Antibody variants against a putative acyl carrier protein from Nocardiaceae

This site asks a binder to handle two kinds of chemistry at once. Hydrophobic side chains on helices lie beside loops that carry both acidic and basic residues, so a partner has to cover nonpolar surface while accommodating charges of either sign. The target is a putative acyl carrier protein (ACP) from Nocardiaceae, and the binder is an antibody Fv of 230 residues. Every structure and outcome here is computed, and none comes from an experiment.

Target sequence: MTAVADAAVAERVRGLIQRMAPDAQATAEDSQRLIEDLGFDSLRLMELTVVLERSFDLPRYRPEQLVGVRRVGEVVTLVTGTLAAEGRA

Starting design: VH: QITLKESGPTLVKPTQTLTLTCTFSGFSMSTRGVRVSWIRQPPGKALEWLASIDNDDATTNNPSLKSRLTVTKDTSKNQVVLTMTNMDPVDTATYYCARLEASYMFIRYFGIWGQGTLVTVSS VL: DIQMTQSPSSLSTSVGDRVTITCRASQDIHISLAWYQQKPGKAPKLLIYAASILQSGVASRFSGSGSGTDFTFTISSLQPEDVATYFCQQGSYAVLTFGQGTKLEIK

The predicted pose of the binder on its target:
């Protein structure tokens, strides 16, 4: 049950990232870097953070929670970890 | 206590390959999120970012120089190595290594720089 | 690539004067802008990151402001040791780019 829920969350996060990438033909695989591989800039990354907070009904992320988040898979882990910390399975 | 220092040849002939080593202390490339970059500055001109290498060996090269640049690292020696092929007199510059810092996901800047090494390309 | 255009290219003023340098990005970089000081024969030194955040150990007479495409660097009261070239740098895009520099001299 938890593993299935995490997979569904991961798929939603990847889908949001893919749709927000500048290149409509991009795929959003966990190993890809948001800036260097997918072409995100600072404005789009700020927008992505807001979209993630709204889509998953999350508390506003603090800067220290975002330091070192560079790849699609790290965004997935950020969101799944936040949901787990809030007891939202 | 964080330091970086560039070493390598100061004179290179046209067409030769330049190899520069950045040796650093006070941090490790084994640490997640750590990145080291190479930047150059021709005499009296603007700084030009060349390439970066991440702690996980992922690299990013300036597209204008892409095929000429290779960056590698040796984490156990605290070293990052730049290799630049087919040197030309226009490549004469001071070469710096620097630690690329991040704040949030999207604010990137160079917090700590090496002293730089002048490389002259002359026949 | 993002073009970073600094103005003026050089500036000569007196000790105690207020100095203003501008940097314009060719595309929106939000607040991903840093300012560096470079003295002759030395490596650049980071003064300001995130457009307005003063690096630890940097004198409070230095400040920065702006967002989007237009940014300003200010020295509130010029000191003799501030003679240097100043550069902006954007960190918003994969290719990191610098302004051409502003050479600051004392009359």
């Amino acid at each position: 049950m938890t593993a299935v829920a995490d997979a569904a969350v991961a798929e939603r996060v990847r889908g949001l990232i893919q749709r927000m990438a500048p290149d409509a033909q991009a795929t959003a695989e966990d190993s890809q870097r948001l800036i260097e591989d997918l072409g995100f800039d600072s404005l789009r990354l700020m927008e992505l953070t807001v979209v993630l907070e709204r889509s998953f009904d999350l508390p506003r992320y603090r800067p220290e929670q975002l330091v070192g988040v560079r790849r699609v898979g790290e965004v997935v882990t950020l969101v799944t970890g936040t949901l787990a910390a809030e007891g939202r399975a | 206590q964080i330091t970086l220092k560039e070493s390598g040849p100061t004179l290179v002939k046209p067409t030769q390959t330049l190899t520069l080593t950045c040796t650093f202390s006070g941090f490790s490339m084994s640490t997640r999120g750590v990145r080291v970059s190479w930047i150059r500055q021709p005499p009296g001109k603007a700084l030009e970012w060349l390439a970066s290498i991440d702690n996980d060996d992922a690299t990013t090269n300036n597209p204008s120089l892409k095929s000429r640049l290779t960056v590698t690292k040796d984490t156990s020696k605290n070293q990052v190595v730049l290799t630049m092929t087919n040197m030309d007199p226009v490549d004469t510059a001071t070469y710096y290594c620097a630690r690329l810092e991040a704040s949030y996901m999207f604010i990137r800047y160079f917090g700590i720089w090496g002293q730089g090494t002048l490389v002259t390309v002359s026949s | 690539d993002i073009q970073m255009t600094q103005s003026p290219s050089s500036l000569s003023t007196s000790v105690g004067d207020r100095v203003t340098i501008t940097c314009r990005a060719s595309q929106d970089i939000h607040i991903s802008l840093a300012w560096y000081q470079q003295k002759p024969g030395k490596a650049p030194k980071l003064l300001i990151y995130a457009a307005s955040i003063l690096q630890s150990g940097v004198a409070s007479r230095f400040s920065g402001s702006g967002s989007g495409t237009d940014f300003t660097f200010t020295i509130s009261s010029l000191q003799p040791e501030d003679v240097a070239t100043y550069f902006c740098q954007q960190g918003s895009y994969a290719v990191l780019t610098f302004g051409q520099g502003t050479k600051l001299e004392i009359k």

Numbering runs sequentially along each chain and follows no antibody scheme. Binder residues are marked heavy or light, and unmarked residues belong to the target. Each trial makes one replacement in the baseline, the best design so far.

At the start, CDR-H2 faces the target's R33, R70 and R71. CDR-H3 lies against L45, P63, L66 and V69 and also reaches I35, E36 and S42. The light chain meets E36, D41, S42 and M46.

Trial 1. In the light S92E variant, the predicted interaction with the target is greatly weakened. This CDR-L3 serine makes two hydrogen bonds to S42, one of them to its backbone. With glutamate, the antibody cannot be placed confidently on the target. A longer side chain probably cannot reproduce such a close polar fit. The starting design remains the baseline.

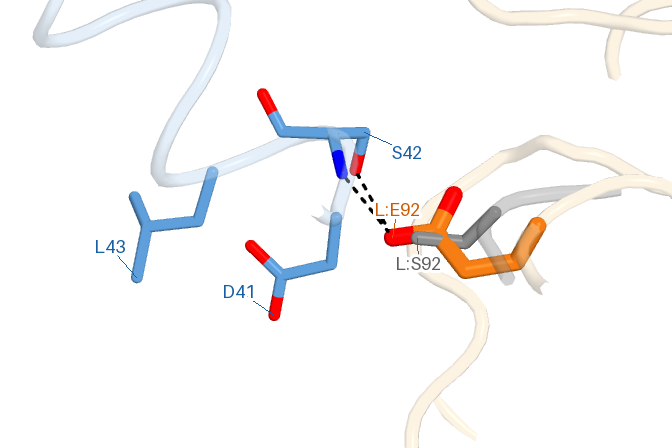
Light S92E beside D41, S42 and L43, with the old side chain gray, the new one orange and target residues blue. Throughout, dashed lines are the polar contacts of just the one model drawn; the text follows the consensus of the predictions, so the two can differ.

Trial 2. Under heavy F106K, predicted binding is far worse. The phenylalanine in CDR-H3 rests against S42 and L45, and its backbone hydrogen-bonds to S42. The lysine variant yields no reliable complex, plausibly because it trades a broad ring for a charge that is costly to bury beside leucine. The replacement is dropped.

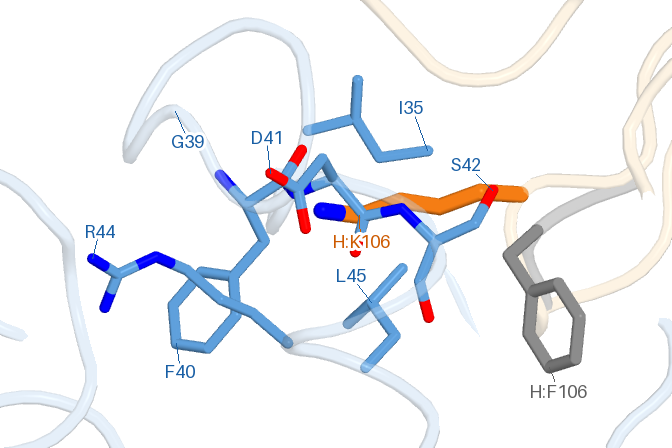
Heavy F106K laid onto the earlier design's pose, near target residues including I35, S42 and L45.

Trial 3. Variant light S92D shows a large loss in predicted affinity. The serine's hydrogen bonds to S42 give way to an uncertain binding arrangement. Aspartate is shorter than glutamate, so shortening the acid is no remedy. It still replaces a small neutral hydroxyl with a carboxylate, which cannot donate a hydrogen bond. Serine stays.

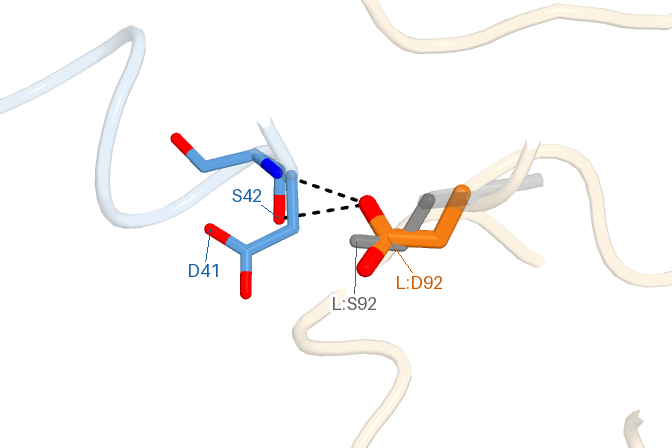
Light S92D with the target's D41 and S42.

Trial 4. In the light S92L variant, the modelled interaction is much weaker, and no dependable placement emerges. Leucine is uncharged, so negative charge alone cannot explain the losses here. All three replacements add bulk and remove the hydroxyl next to S42, and either change could be responsible. The baseline is unchanged.

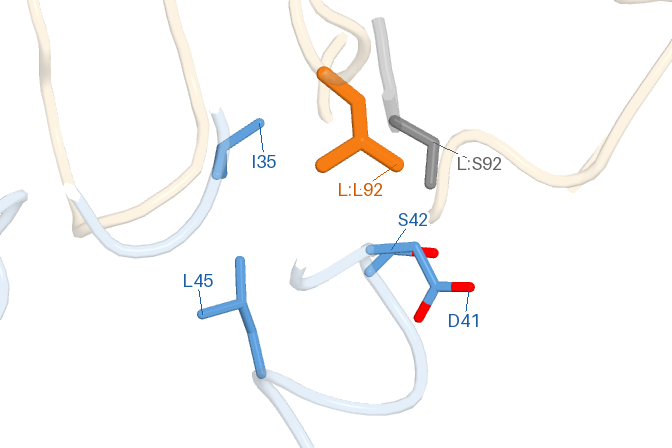
Light S92L among the target's I35, D41, S42 and L45.

Trial 5. Under heavy Y104G, predicted binding is better. The CDR-H3 tyrosine lies against P63 and L66, whereas glycine only grazes those two and V67. The contacts do not explain the gain. Glycine permits backbone angles that other residues disfavor and may let the loop settle more comfortably. Heavy Y104G enters the baseline.

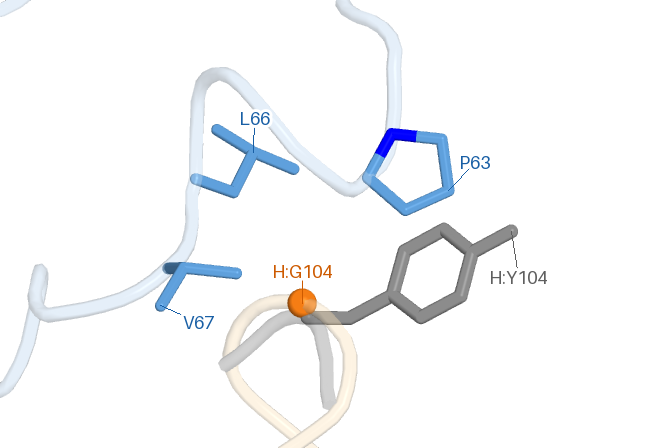
Heavy Y104G beside the target's P63, L66 and V67.

Trial 6. Variant light S92Y, modelled against the target, shows a large loss in affinity. Serine hydrogen-bonds to S42, while the tyrosine variant has no trustworthy pose. Tyrosine does offer a hydroxyl, but at the far end of a large ring, which suggests that the position needs its polar group close to the backbone. Serine is retained.

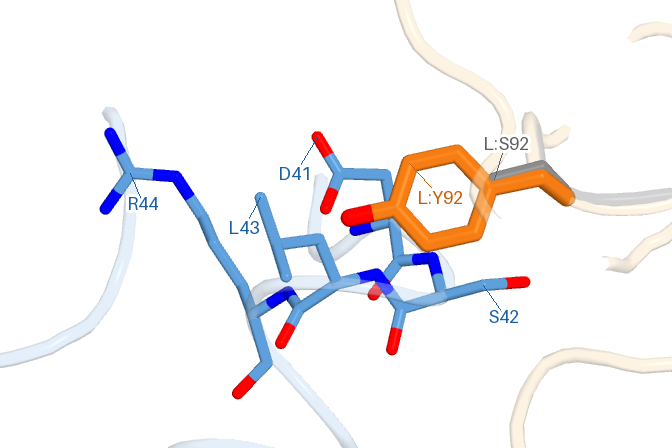
Light S92Y laid onto the earlier design's pose, with D41, S42, L43 and R44.

Trial 7. In the heavy T59Y variant, the predicted interaction is sharply weakened. This CDR-H2 threonine hydrogen-bonds to R33 through its backbone. Tyrosine could in principle make the same bond, yet the complex becomes too uncertain to read. The ring may be too bulky for this spot, though no contact establishes that. The baseline stands.

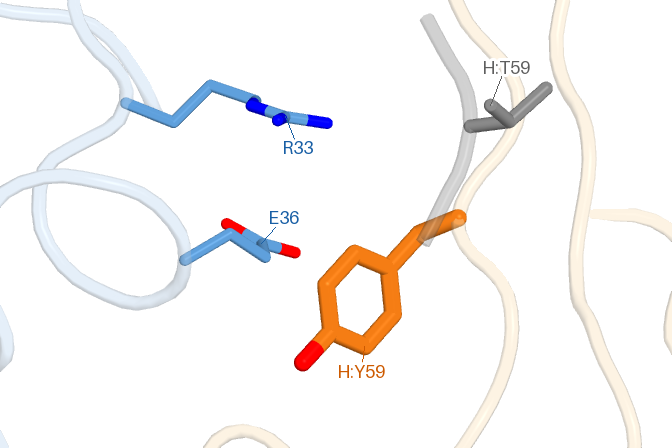
Heavy T59Y near the target's R33 and E36.

Trial 8. Under heavy R32V, predicted binding is essentially unaffected. The CDR-H1 arginine only brushes V67, G68 and E74, and valine makes no consistent contact. Losing the long, charged side chain seems to cost little where it is so loosely engaged. With no gain, the baseline keeps arginine.

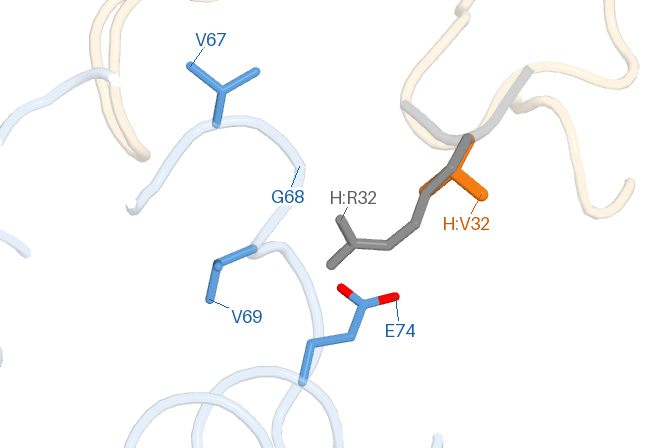
Heavy R32V with the target's V67, G68, V69 and E74.

Trial 9. Variant heavy T59D shows little change in computed affinity. The backbone hydrogen bond to R33 fades to a marginal contact, and heavy N55 loses its hydrogen bond to R70. Meanwhile heavy D54 gains a salt bridge with R71, and heavy R32 settles against V67 and bonds to its backbone. These shifts may roughly cancel. Threonine stays.

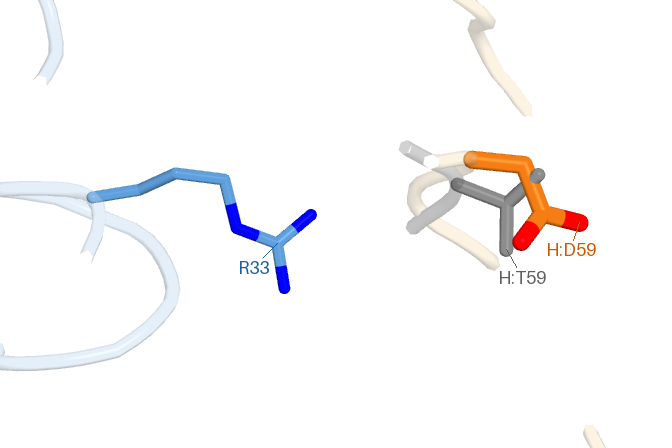
Heavy T59D beside the target's R33.

Trial 10. In the heavy F106W variant, the predicted interaction is strengthened. In the current baseline, phenylalanine contacts S42, L45 and M46 and makes a backbone hydrogen bond to S42. Tryptophan keeps all of this and also reaches L66. Its larger ring system probably covers the hydrophobic patch more fully, a reading consistent with the poor result for lysine. Heavy F106W is carried forward.

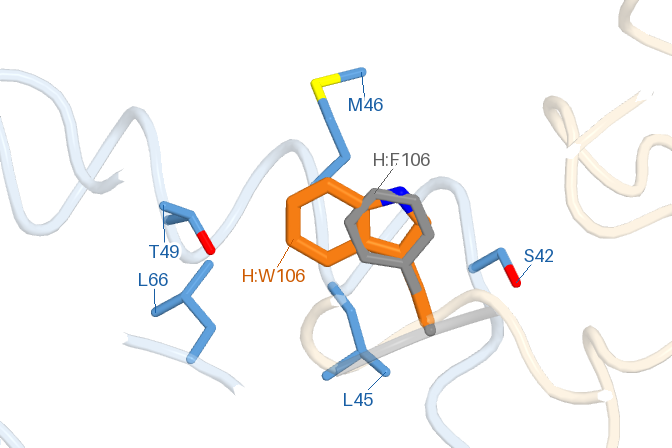
Heavy F106W among the target's S42, L45, M46, T49 and L66.

Trial 11. Under heavy D54S, modelled binding is far worse. The CDR-H2 aspartate sits against R70 and forms a salt bridge with it, while serine hardly reaches it. Heavy R32 also loses a hydrogen bond to the G68 backbone, and light S92 loses its backbone-to-backbone bond with S42. The charge pair may therefore help seat both chains. Aspartate is retained.

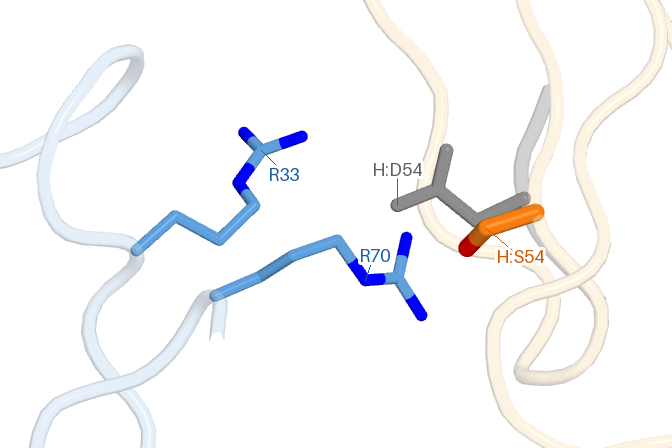
Heavy D54S with the target's R33 and R70.

Trial 12. Variant heavy A102E brings a gain in predicted affinity. Alanine at this CDR-H3 position skims V67, and glutamate makes similarly faint contact with G68 and R70. Such contacts explain little, but attraction between the new carboxylate and R70 is plausible, since charges interact without tight packing. Heavy A102E joins the baseline.

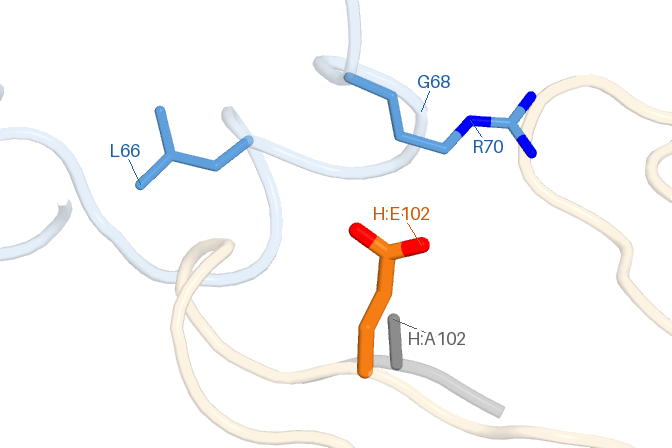
Heavy A102E near the target's L66, G68 and R70.

Trial 13. In the heavy R108S variant, the computed interaction is weakened. The CDR-H3 arginine leans on I35 and forms a salt bridge with E36, whereas serine holds no lasting contact. Heavy M105 shifts from L66 and V69 to M46, and light H30 leaves S42. New salt bridges, from heavy R32 to E74 and heavy D54 to R71, apparently do not make up for the lost reach and packing. Arginine stays.

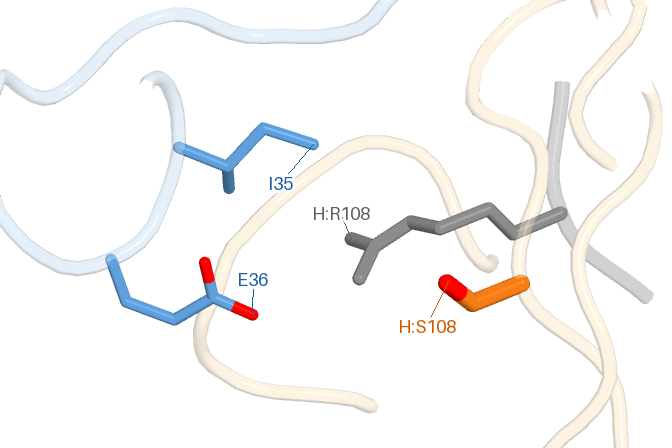
Heavy R108S beside the target's I35 and E36.

Trial 14. Under heavy T59D, now made in a baseline that has gained heavy A102E/F106W, predicted binding is worse. Aspartate keeps the backbone hydrogen bond to R33, but the salt bridge between heavy R108 and E36 disappears. The cost may thus be indirect, and the contrast with trial 9 suggests that it depends on the surrounding sequence. The replacement is set aside.

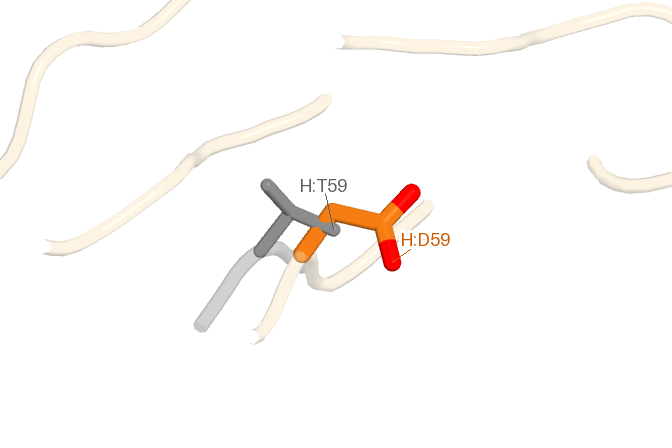
Heavy T59D, with no target residue close enough to be drawn.

Trial 15. Variant heavy A58P shows a loss in predicted affinity. The CDR-H2 alanine lightly touches R33 and R71. Proline gains a backbone hydrogen bond to R33, but heavy T59 loses its own, and heavy D56 loses its salt bridge with R71. Farther off, heavy M105 trades L66 for M46, and heavy W106 bonds to the V69 backbone. Proline's rigidity may reshape the loop at its neighbors' expense. Alanine remains.

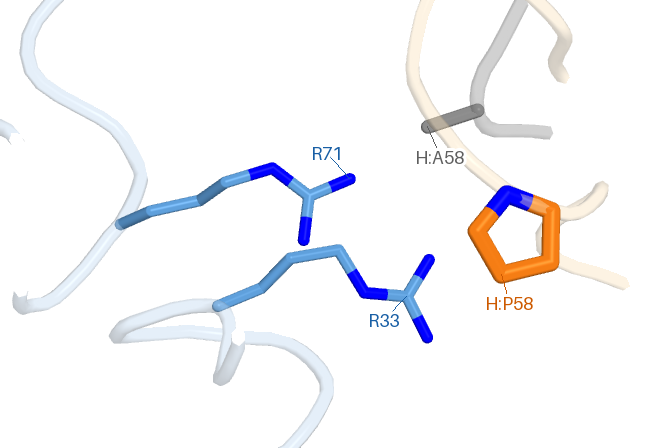
Heavy A58P with the target's R33 and R71.

Trial 16. In the heavy G33P variant, the modelled interaction is preserved at about the same strength. The CDR-H1 glycine has only glancing contact with V67, G68 and R70. Proline presses against the first two and makes a backbone hydrogen bond to R70. The contacts do not reveal why this closer fit brings no benefit. The baseline keeps glycine.

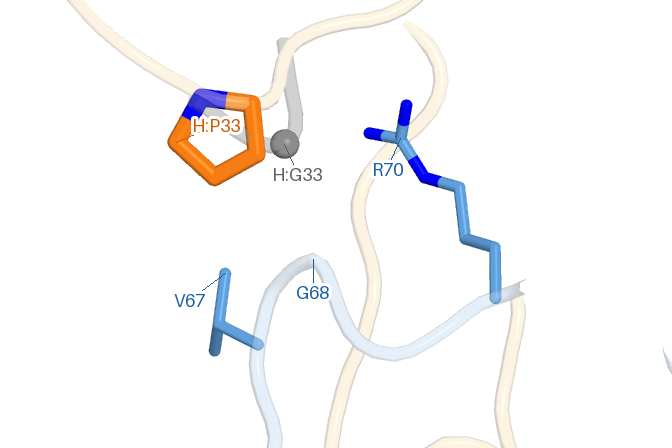
Heavy G33P beside the target's V67, G68 and R70.

Trial 17. Under heavy S103Y, predicted binding is better. Serine in CDR-H3 scarcely meets P63, while tyrosine packs against it, as aromatic rings often do with proline. Heavy W106 gains contact with P63 and a hydrogen bond to T49, and heavy I107 reaches M46. These gains seem to outweigh the loss of the salt bridge from heavy R108 to E36 and of packing against S42 by heavy W106 and light H30. Heavy S103Y is carried forward.

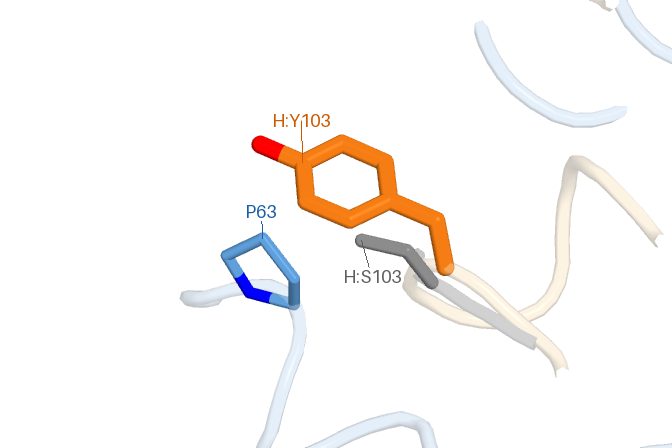
Heavy S103Y with the target's P63.

Trial 18. Variant heavy T59D, modelled in this updated baseline, shows no clear change in affinity. The backbone hydrogen bond to R33 dwindles to a slight touch, heavy G33 loses a backbone bond to R70, and heavy D56 comes near the like charge of E74. These changes look unfavorable and do not account for the neutral outcome. Threonine stays.

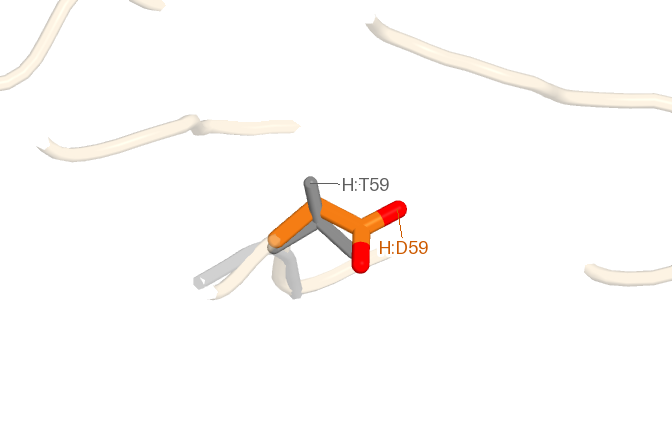
Heavy T59D, without any target residue near enough to show.

The best design overall carries heavy A102E/S103Y/Y104G/F106W, all in CDR-H3, with the light chain unchanged. It is predicted to bind far better than the start, and its interface is modelled with confidence.

Final design: VH: QITLKESGPTLVKPTQTLTLTCTFSGFSMSTRGVRVSWIRQPPGKALEWLASIDNDDATTNNPSLKSRLTVTKDTSKNQVVLTMTNMDPVDTATYYCARLEEYGMWIRYFGIWGQGTLVTVSS VL: DIQMTQSPSSLSTSVGDRVTITCRASQDIHISLAWYQQKPGKAPKLLIYAASILQSGVASRFSGSGSGTDFTFTISSLQPEDVATYFCQQGSYAVLTFGQGTKLEIK

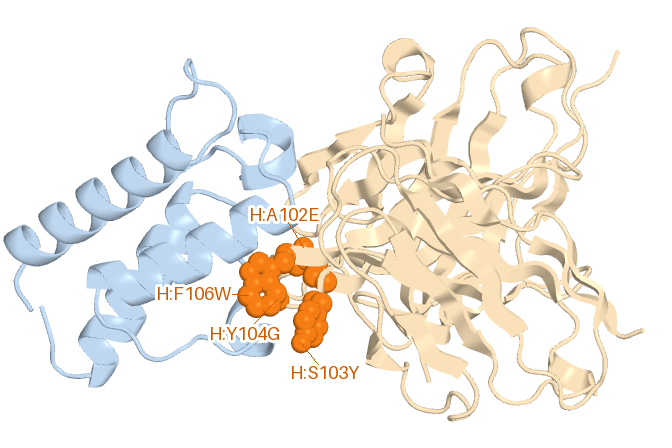
The whole final complex, with the target pale blue, the binder pale orange and side chains that differ from the start as orange spheres.

Against this target, the predictions favor a CDR-H3 that covers the hydrophobic surface with well-placed rings. Tryptophan at heavy 106 spans L45, M46, T49, P63 and L66, and tyrosine at heavy 103 rests on P63, while heavy 104 does better as glycine than as tyrosine. Heavy M105 and heavy I107 add nonpolar contacts, though neither is varied. Heavy 108 favors arginine over serine, perhaps for its reach to I35, which persists after its salt bridge is gone.

Around that patch, the predictions favor acids facing the target's arginines. In the final model heavy D54 and heavy E102 both form salt bridges with R70, and heavy D56, which is untested, pairs with R71. At S42 they favor the small, hydrogen-bonding serine of light 92 over every alternative tried.

The changes to avoid, by the same predictions, are acidic or bulky residues at light 92, lysine at heavy 106, loss of the acid at heavy 54, tyrosine at heavy 59 and proline at heavy 58. Valine at heavy 32 and proline at heavy 33 are tolerated without benefit, and aspartate at heavy 59 is neutral at best.